# Reshaping a minibinder against shikimate kinase

An arginine at the start of a helix is the landmark of this site on shikimate kinase from a Clostridiales bacterium. Beside it lies a hydrophobic patch of methionine, phenylalanine, valine and leucine, bordered by more charged residues. The binder was a 64-residue miniprotein. Every structure and binding outcome here came from computer prediction, and none was measured at the bench.

Target sequence: MDNIILIGFMGVGKSTIGSELAKKLSYIFIDSDQKIEEAAGMSIPDIFRIYGEKYFRRLEYKIIKDLVDMPRIVLATGGGAVMNRQLFDILMSKGTVINLEASLSTLYDRLKKSDNRPMLDHNDRKKRIEDLYRLRRPVYMKAHYTIDIDGKEVKDIVDEIVEVMFGREEENIVLK

Starting binder: MKYTNEEAKKMSEKEKFELLWEIQSGEVEEFEEMPIENQVALLQVLQPGISTESAKELIKEIQQ

The predicted pose of the binder on its target:
């Protein structure tokens, strides 16, 4: 049984879906961003401010690389982790990589609700989200499987992941 | 290395994607050594429609 690694844009629900999936499989759930903050002793925004993004990416690489050597985990990754191609290749070799995909409208709605500080220009923020999504999506689509989350409950998404991971071919619903 | 705008315009969509990924990985020294205005122009060829502001943010992430 290989590790399960969740990738995808911020706001797709990697931690919620990953936690429920791990419970269903009796796997350990790990959120890599939480592990990075624990290792650094500070929040990710503080890491960026104090040490810069290059330092954060090196720490992220080191932490995730070590985590995927553990057996039977569900690992939720930060949305930018797989932009490092070497890390993506490690993940693809160490487990089953599942991209959780949502439409831009779903992502925008979710990110708007979680925004602690209003932007000066909502159109500028929308454009920045769109640009980042378009930049990252082609990498996410290189995952072993892609699962669309739009309009689905967490339980149904978890069931789809289990089917993709462990389903027999006679029940052949292949999601990409 | 030949990462001019003219060379980038000749690339297939697959080649543009591979270069963008290598750039984001920090693997393209020639890109990191370019003046910022050349970096932005190249990113806009590789991802048509990316705003100047988004391109500059990406460059900061790569180089900081």
């Amino acid at each position: 049984m290989d590790n399960i690694i969740l990738i995808g844009f911020m706001g797709v629900g990697k931690s919620t879906i990953g936690s429920e999936l791990a419970k269903k499989l009796s796997y350990i759930f790990i959120d890599s961003d939480q592990k990075i903050e624990e290792a650094a002793g500070m929040s990710i925004p503080d890491i960026f401010r104090i040490y810069g993004e290059k330092y954060f990416r090196r720490l992220e690489y080191k932490i995730i690389k070590d985590l995927v050597d553990m057996p039977r985990i569900v690992l939720a990754t930060g949305g930018g982790a797989v932009m490092n191609r070497q890390l993506f290749d490690i993940l693809m070799s160490k487990g089953t990589v599942i991209n959780l995909e949502a439409s831009l409208s779903t992502l925008y709605d979710r990110l708007k609700k979680s925004d602690n500080r209003p932007m000066l220009d909502h159109n500028d923020r929308k454009k920045r989200i769109e640009d980042l999504y378009r930049l990252r999506r082609p990498v996410y689509m290189k995952a072993h499987y892609t699962i669309d989350i739009d309009g689905k409950e967490v339980k149904d998404i978890v069931d789809e992941i289990v089917e993709v991971m462990f389903g027999r071919e006679e029940e052949n619903i292949v999601l990409k | 290395m030949k990462y001019t705008n003219e060379e980038a315009k000749k690339m297939s969509e697959k080649e543009k994607f591979e270069l963008l990924w290598e750039i984001q990985s920090g693997e393209v020294e020639e890109f990191e050594e370019m003046p910022i205005e050349n970096q932005v122009a190249l990113l806009q060829v590789l991802q048509p429609g990316i705003s100047t502001e988004s391109a500059k943010e990406l460059i900061k992430e790569i180089q900081q």

In the starting model, the binder's second helix lay across the patch, with its Trp21 against the target's Met83, Arg85 and Phe88. A binder loop and the fifth helix met the target around Asp131. Each design was built on the current lead and compared with it, beginning with this starting binder.

## Alanine in place of Glu22

The binder's Glu22, in the second helix, had no steady contact with the target. With alanine there, predicted binding increased, and this design became the current lead.

Ala22 only grazed the target's Arg85, but the binder's Ser25 now packed against that arginine and its Glu27 formed a salt bridge to it. Ser25 gave up a hydrogen bond to the target's Met83 backbone, while the binder's Gln47 gained packing on Arg134. The smaller side chain may have let Arg85 settle among its partners.

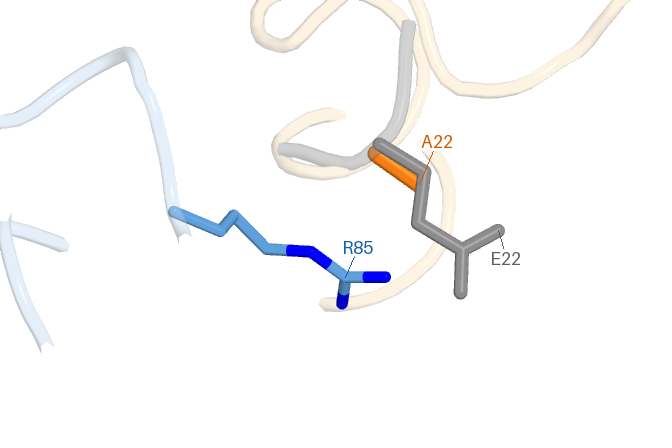
Alanine in place of Glu22 near Arg85, with the old side chain gray, the new one orange and target residues blue. Throughout, dashed lines are the polar contacts of just the one model drawn; the text follows the consensus of the predictions, so the two can differ.

## Alanine in place of Glu18, valine in place of Ala22

The binder's Glu18 formed a salt bridge with the target's Arg85, which Ala22 brushed one turn along the helix. This design was expected to bind far less avidly than the current lead.

No reliable pose emerged. Losing the charge pair was a plausible cause, though the branched valine could also have crowded the arginine.

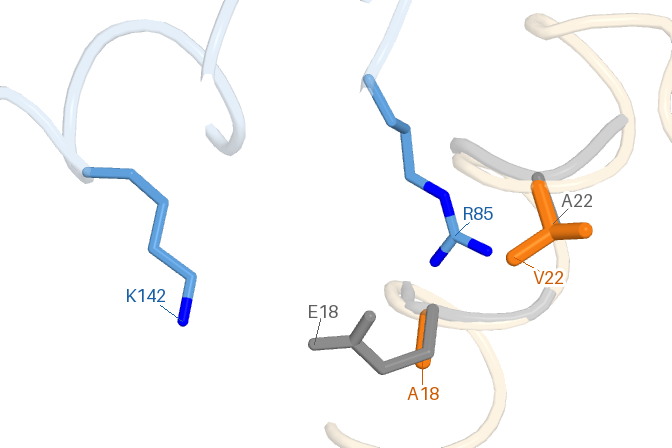
Alanine in place of Glu18 and valine in place of Ala22, overlaid on the earlier pose with the target's Arg85 and Lys142.

## Arginine in place of Glu18

This swap reversed the charge of the binder glutamate paired with the target's Arg85. Relative to the current lead, it strongly disfavored complex formation in the prediction.

The binder could not be placed with confidence. Since nothing else had changed, position 18 was responsible, presumably because an attraction to Arg85 had become a repulsion.

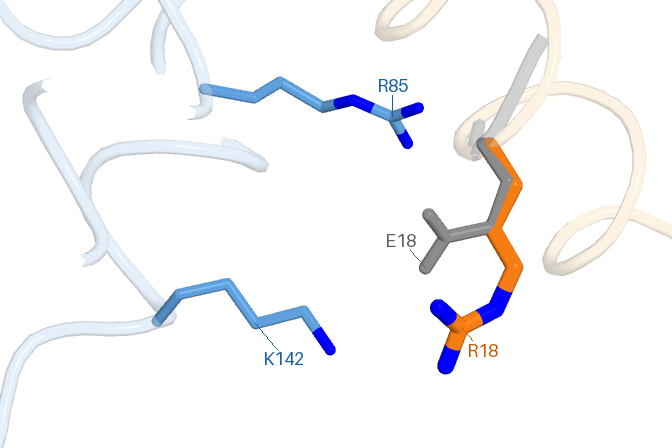
Arginine in place of Glu18, overlaid on the earlier pose with the target's Arg85 and Lys142.

## Alanine in place of Ser25, glutamate in place of Ser54

The binder's Ser25 packed on the target's Arg85 and hydrogen-bonded to its backbone, while Ser54, in the fifth helix, did likewise with the Asp131 side chain. Against the current lead, the pair sharply lowered predicted affinity.

The model found no convincing arrangement. Both hydroxyls were gone and an acid had been introduced where Asp131 would lie, so either swap could have done the damage.

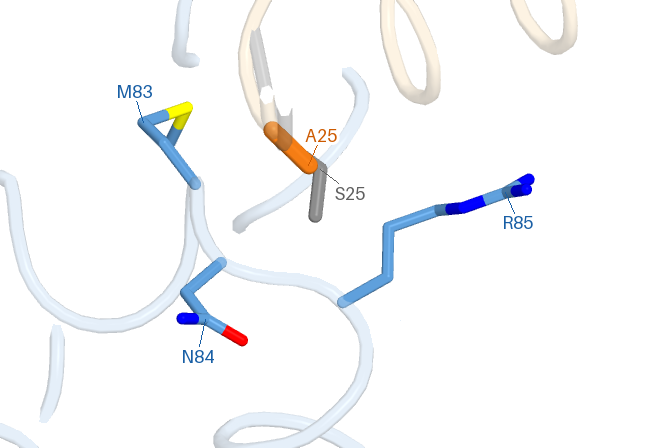
Alanine in place of Ser25, overlaid on the earlier pose with the target's Met83, Asn84 and Arg85.

## Asparagine in place of Glu18, isoleucine in place of Gln24

The binder's Glu18 paired with the target's Arg85, and its Gln24 rested on Met83 and Leu135. Modelling suggested much poorer binding.

The pose was too uncertain to interpret. Asparagine is shorter than glutamate and uncharged, so it could not have kept the salt bridge, but isoleucine may also have fitted badly.

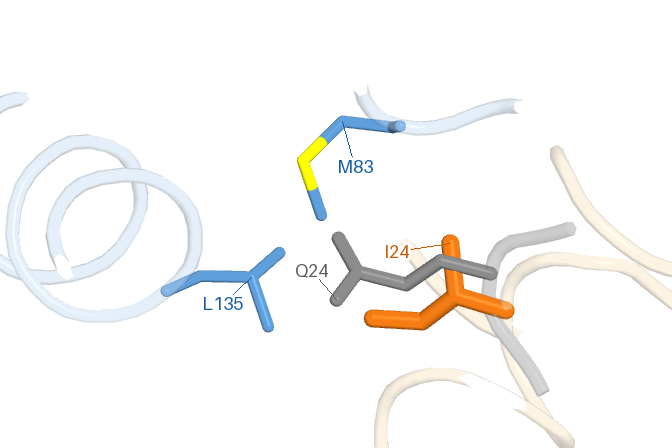
Isoleucine in place of Gln24, with the target's Met83 and Leu135.

## Leucine in place of Glu27, glycine in place of Ser51

Both binder residues sat in loops. Glu27 made a salt bridge to the target's Arg85, and Ser51 packed on Lys127 and bonded to Asp131 through both backbone and side chain. The predicted change in binding was a decrease.

Leu27 found no steady partner, and Gly51 kept only the backbone bond. Ser25 traded its packing on Arg85 for a bond to the Met83 backbone, and Gln47 lost its hold on Asp131 and Arg134. The missing salt bridge or a looser glycine loop could each explain the result.

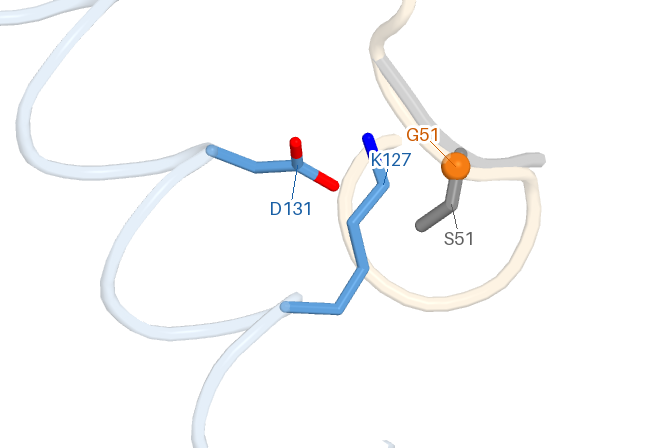
Glycine in place of Ser51, with the target's Lys127 and Asp131.

## Valine in place of Phe17, leucine in place of Ile50

The binder's Phe17 lay over the target's Pro138, Val139 and Lys142, and its loop residue Ile50 packed on Asp131. This design was predicted to bind more avidly and became the current lead, keeping Ala22.

Val17 touched only Pro138, Leu50 still packed on Asp131, and the binder's Glu18 gained a salt bridge to Lys142. Removing the ring may have freed the lysine to reach the glutamate, although neither swap was tested alone.

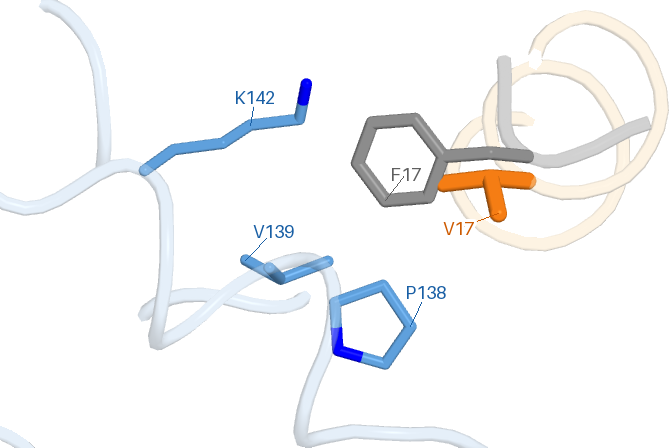
Valine in place of Phe17, with the target's Pro138, Val139 and Lys142.

## Phenylalanine in place of Ser54, arginine in place of Glu61

In the binder's fifth helix, Ser54 hydrogen-bonded to the target's Asp131, and Glu61 packed against Glu53 despite their like charges. Relative to the current lead, these swaps appeared in the model to disfavor the complex strongly.

Phe54 packed on the target's Asp131, Leu132 and Leu135, and Arg61 stayed against Glu53. The binder's Gln24 picked up Leu135, but its Ser51 lost Lys127. Extra packing perhaps could not repay the aspartate's lost hydrogen bond, though the arginine may have shared the blame.

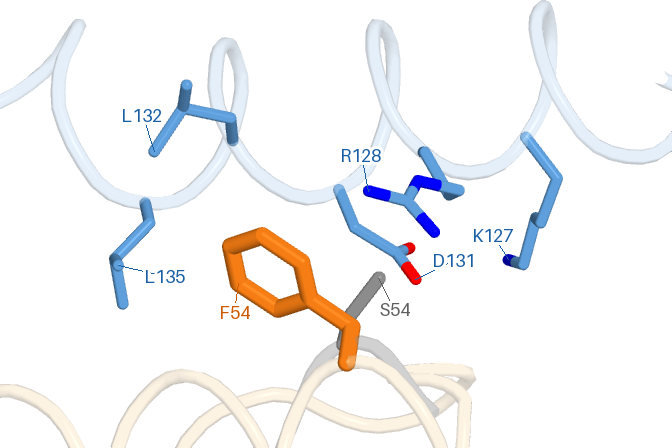
Phenylalanine in place of Ser54, with the target's Lys127, Arg128, Asp131, Leu132 and Leu135.

## Proline in place of Trp21, tyrosine in place of Gln47

The binder's Trp21 packed among the target's Met83, Arg85, Phe88, Val139 and Lys142 and hydrogen-bonded to the backbone of Val82 and Met83. Its Gln47 bonded to the backbone of Asp131 and Leu135 and packed on Arg134 and Leu135. With the current lead as baseline, computed affinity fell steeply.

No trustworthy complex formed. Proline removed the large ring and probably disturbed the helix, leaving tyrosine's effect impossible to judge.

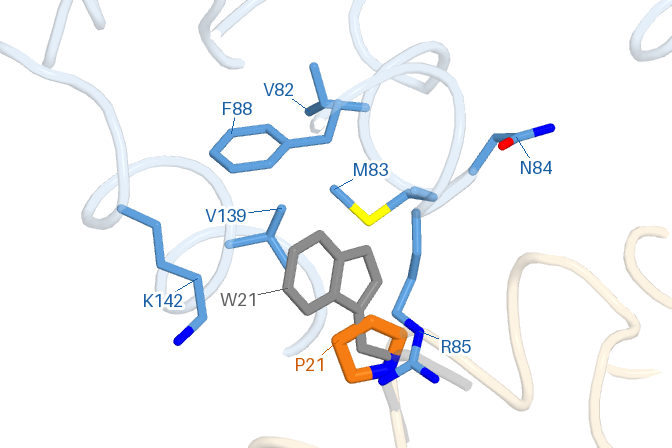
Proline in place of Trp21, overlaid on the earlier pose with the target's Val82 to Arg85, Phe88, Val139 and Lys142.

## Alanine in place of Gln39, alanine in place of Ser51

The binder's Gln39, in the fourth helix, had no steady target contact, whereas Ser51 engaged the target's Lys127 and Asp131. The calculation pointed to better binding, and both alanines joined the current lead.

Ala39 stayed clear of the target. Ala51 kept the backbone bond to Asp131 and, unlike glycine, the packing on Lys127. The hydroxyl thus seemed dispensable, but the contacts did not explain the gain.

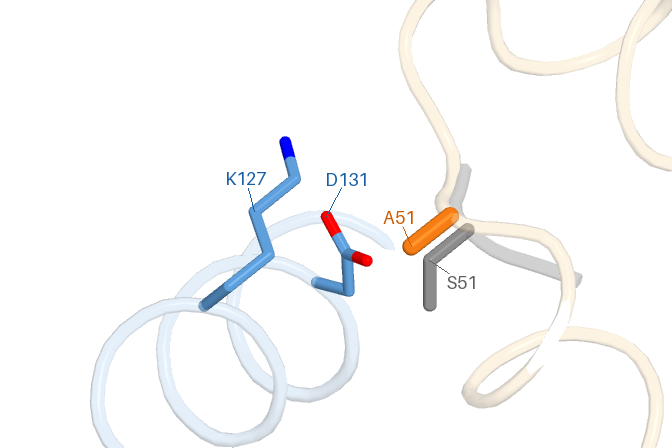
Alanine in place of Ser51, with the target's Lys127 and Asp131.

## Valine in place of Gln47, glutamine in place of Glu57

The binder's Gln47 bonded to the target backbone at Asp131 and Leu135, and its Glu57 formed a salt bridge with Arg128. Predicted binding showed essentially no change, and the current lead stayed.

Val47 packed only on Arg134, and Gln57 had no steady contact. The binder's Gln24 and Leu50 both gained packing on Leu135, with Gln24 also bonding to its backbone, which may have offset the losses.

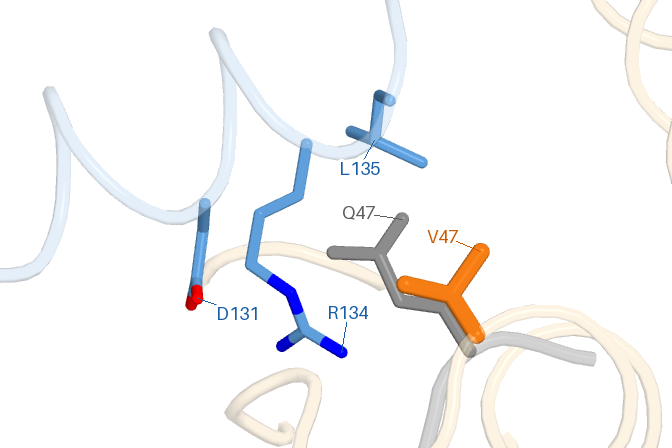
Valine in place of Gln47, with the target's Asp131, Arg134 and Leu135.

## Arginine in place of Lys16, glutamine in place of Glu57

The binder's Lys16 had no lasting contact with the target, while its Glu57 paired with Arg128. This design was expected to bind about as avidly as the current lead and was not kept.

Neither new residue engaged the target steadily. The swap at 16 preserved the charge, and the lost salt bridge had no evident cost.

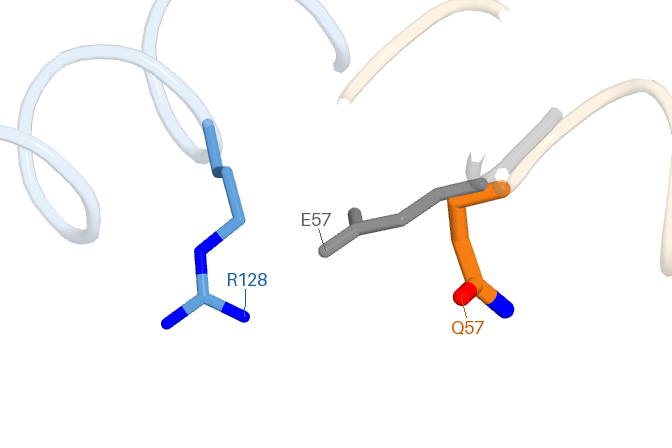
Glutamine in place of Glu57, with the target's Arg128.

## Alanine in place of Trp21

Here the only swap was at the binder tryptophan that covered the target's hydrophobic patch and bonded to its backbone. Relative to the current lead, alanine was predicted to make complex formation far less favorable.

No dependable pose remained. Alanine suits a helix, so the missing indole, with its broad face and hydrogen-bond donor, was the likely cause.

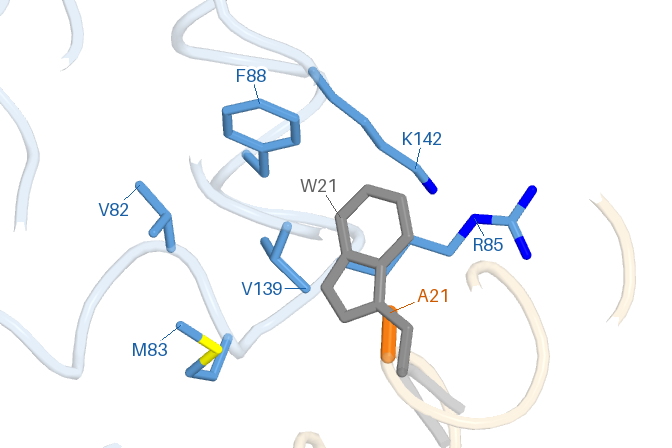
Alanine in place of Trp21, with the target's Val82, Met83, Arg85, Phe88, Val139 and Lys142.

## Tyrosine in place of Leu20, glycine in place of Glu32

The binder's Leu20 packed on the target's Leu135, and its Glu32, in the third helix, barely reached Lys54. Together the swaps brought modelled affinity far below that of the current lead.

The binder's position was left unresolved. Tyrosine may have been too bulky against Leu135, or glycine may have weakened the helix.

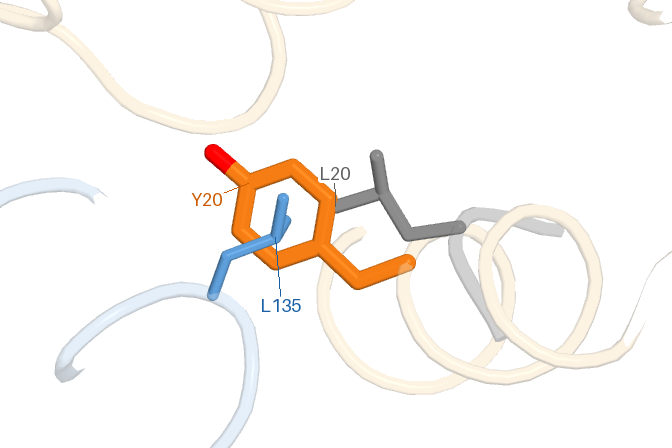
Tyrosine in place of Leu20, with the target's Leu135.

## Isoleucine in place of Glu18, arginine in place of Glu61

The binder's Glu18 bridged the target's Arg85 and Lys142, and its Glu61 sat against Glu53. The prediction indicated much poorer binding.

Arg61 did form a salt bridge with Glu53, but Ile18 merely brushed Arg85, and the binder's Leu20 lost Leu135. Losing the acid at 18 probably outweighed the new pairing, although Arg61 was never tested alone.

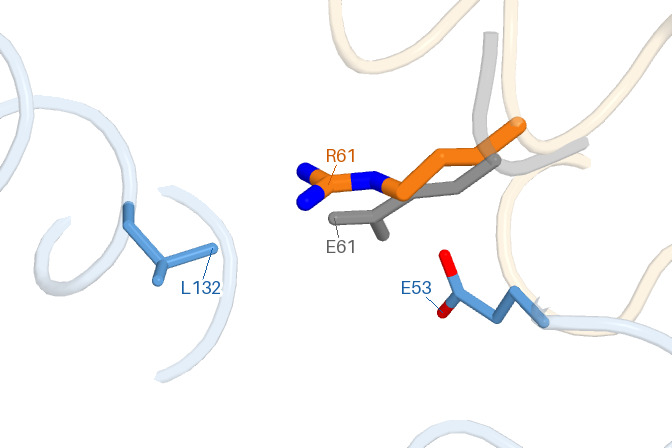
Arginine in place of Glu61, with the target's Glu53 and Leu132.

## Glutamine in place of Glu57

This swap by itself neutralized the binder's partner for the target's Arg128. The computed change in binding was negligible, and the current lead stood.

Gln57 again made no steady contact. The salt bridge apparently contributed little, as is common for charge pairs exposed to water.

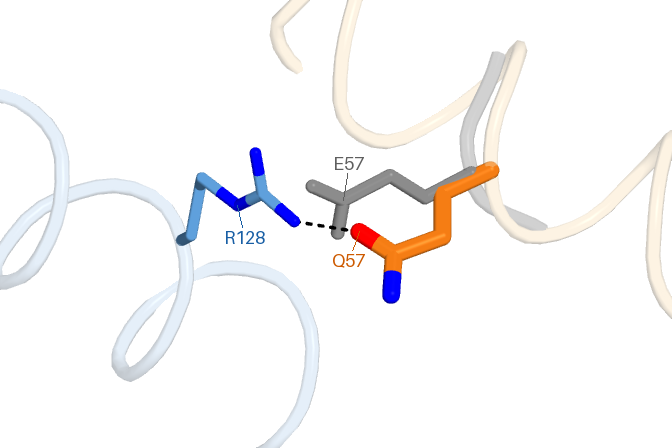
Glutamine in place of Glu57, with the target's Arg128.

## The resulting binder

The best design overall carried Val17, Ala22, Ala39, Leu50 and Ala51. It had a confidently modelled interface and was predicted to bind far better than the starting binder.

Final binder: MKYTNEEAKKMSEKEKVELLWAIQSGEVEEFEEMPIENAVALLQVLQPGLATESAKELIKEIQQ

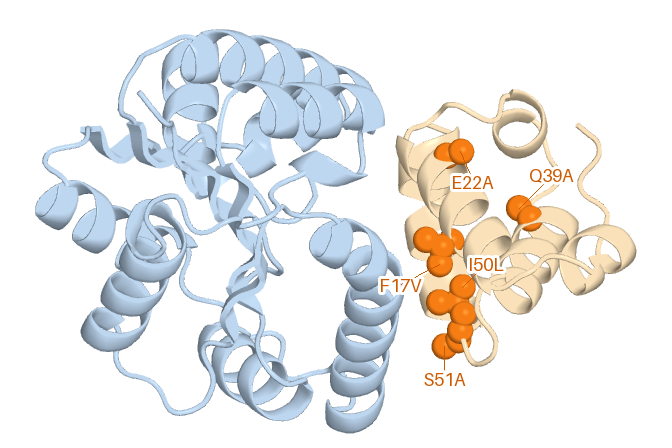
The whole final complex, with the target pale blue, the binder pale orange and side chains differing from the start as orange spheres.

## What this target wants from a binder

The predictions most clearly favored tryptophan at binder position 21, over the target's Met83 and Phe88, and glutamate at 18, between Arg85 and Lys142. Every design that replaced either fared far worse. Nearby they favored alanine at 22 and, on evidence from paired swaps only, valine at 17, leucine at 20, glutamine at 24, serine at 25 and glutamate at 27.

Around the target's Asp131, they favored leucine at binder position 50, alanine at 51 with its backbone hydrogen bond, and a small donor such as serine at 54, again judged from paired swaps. The binder's Gln47 and Glu57 looked replaceable.

The models argued against shrinking the tryptophan or putting a positive charge at 18 and, less firmly, against acid or bulk at 54, tyrosine at 20 and glycine at 51. Added contacts alone were a poor guide, since designs with more packing at 54 or a new salt bridge at 61 were still predicted to bind far worse.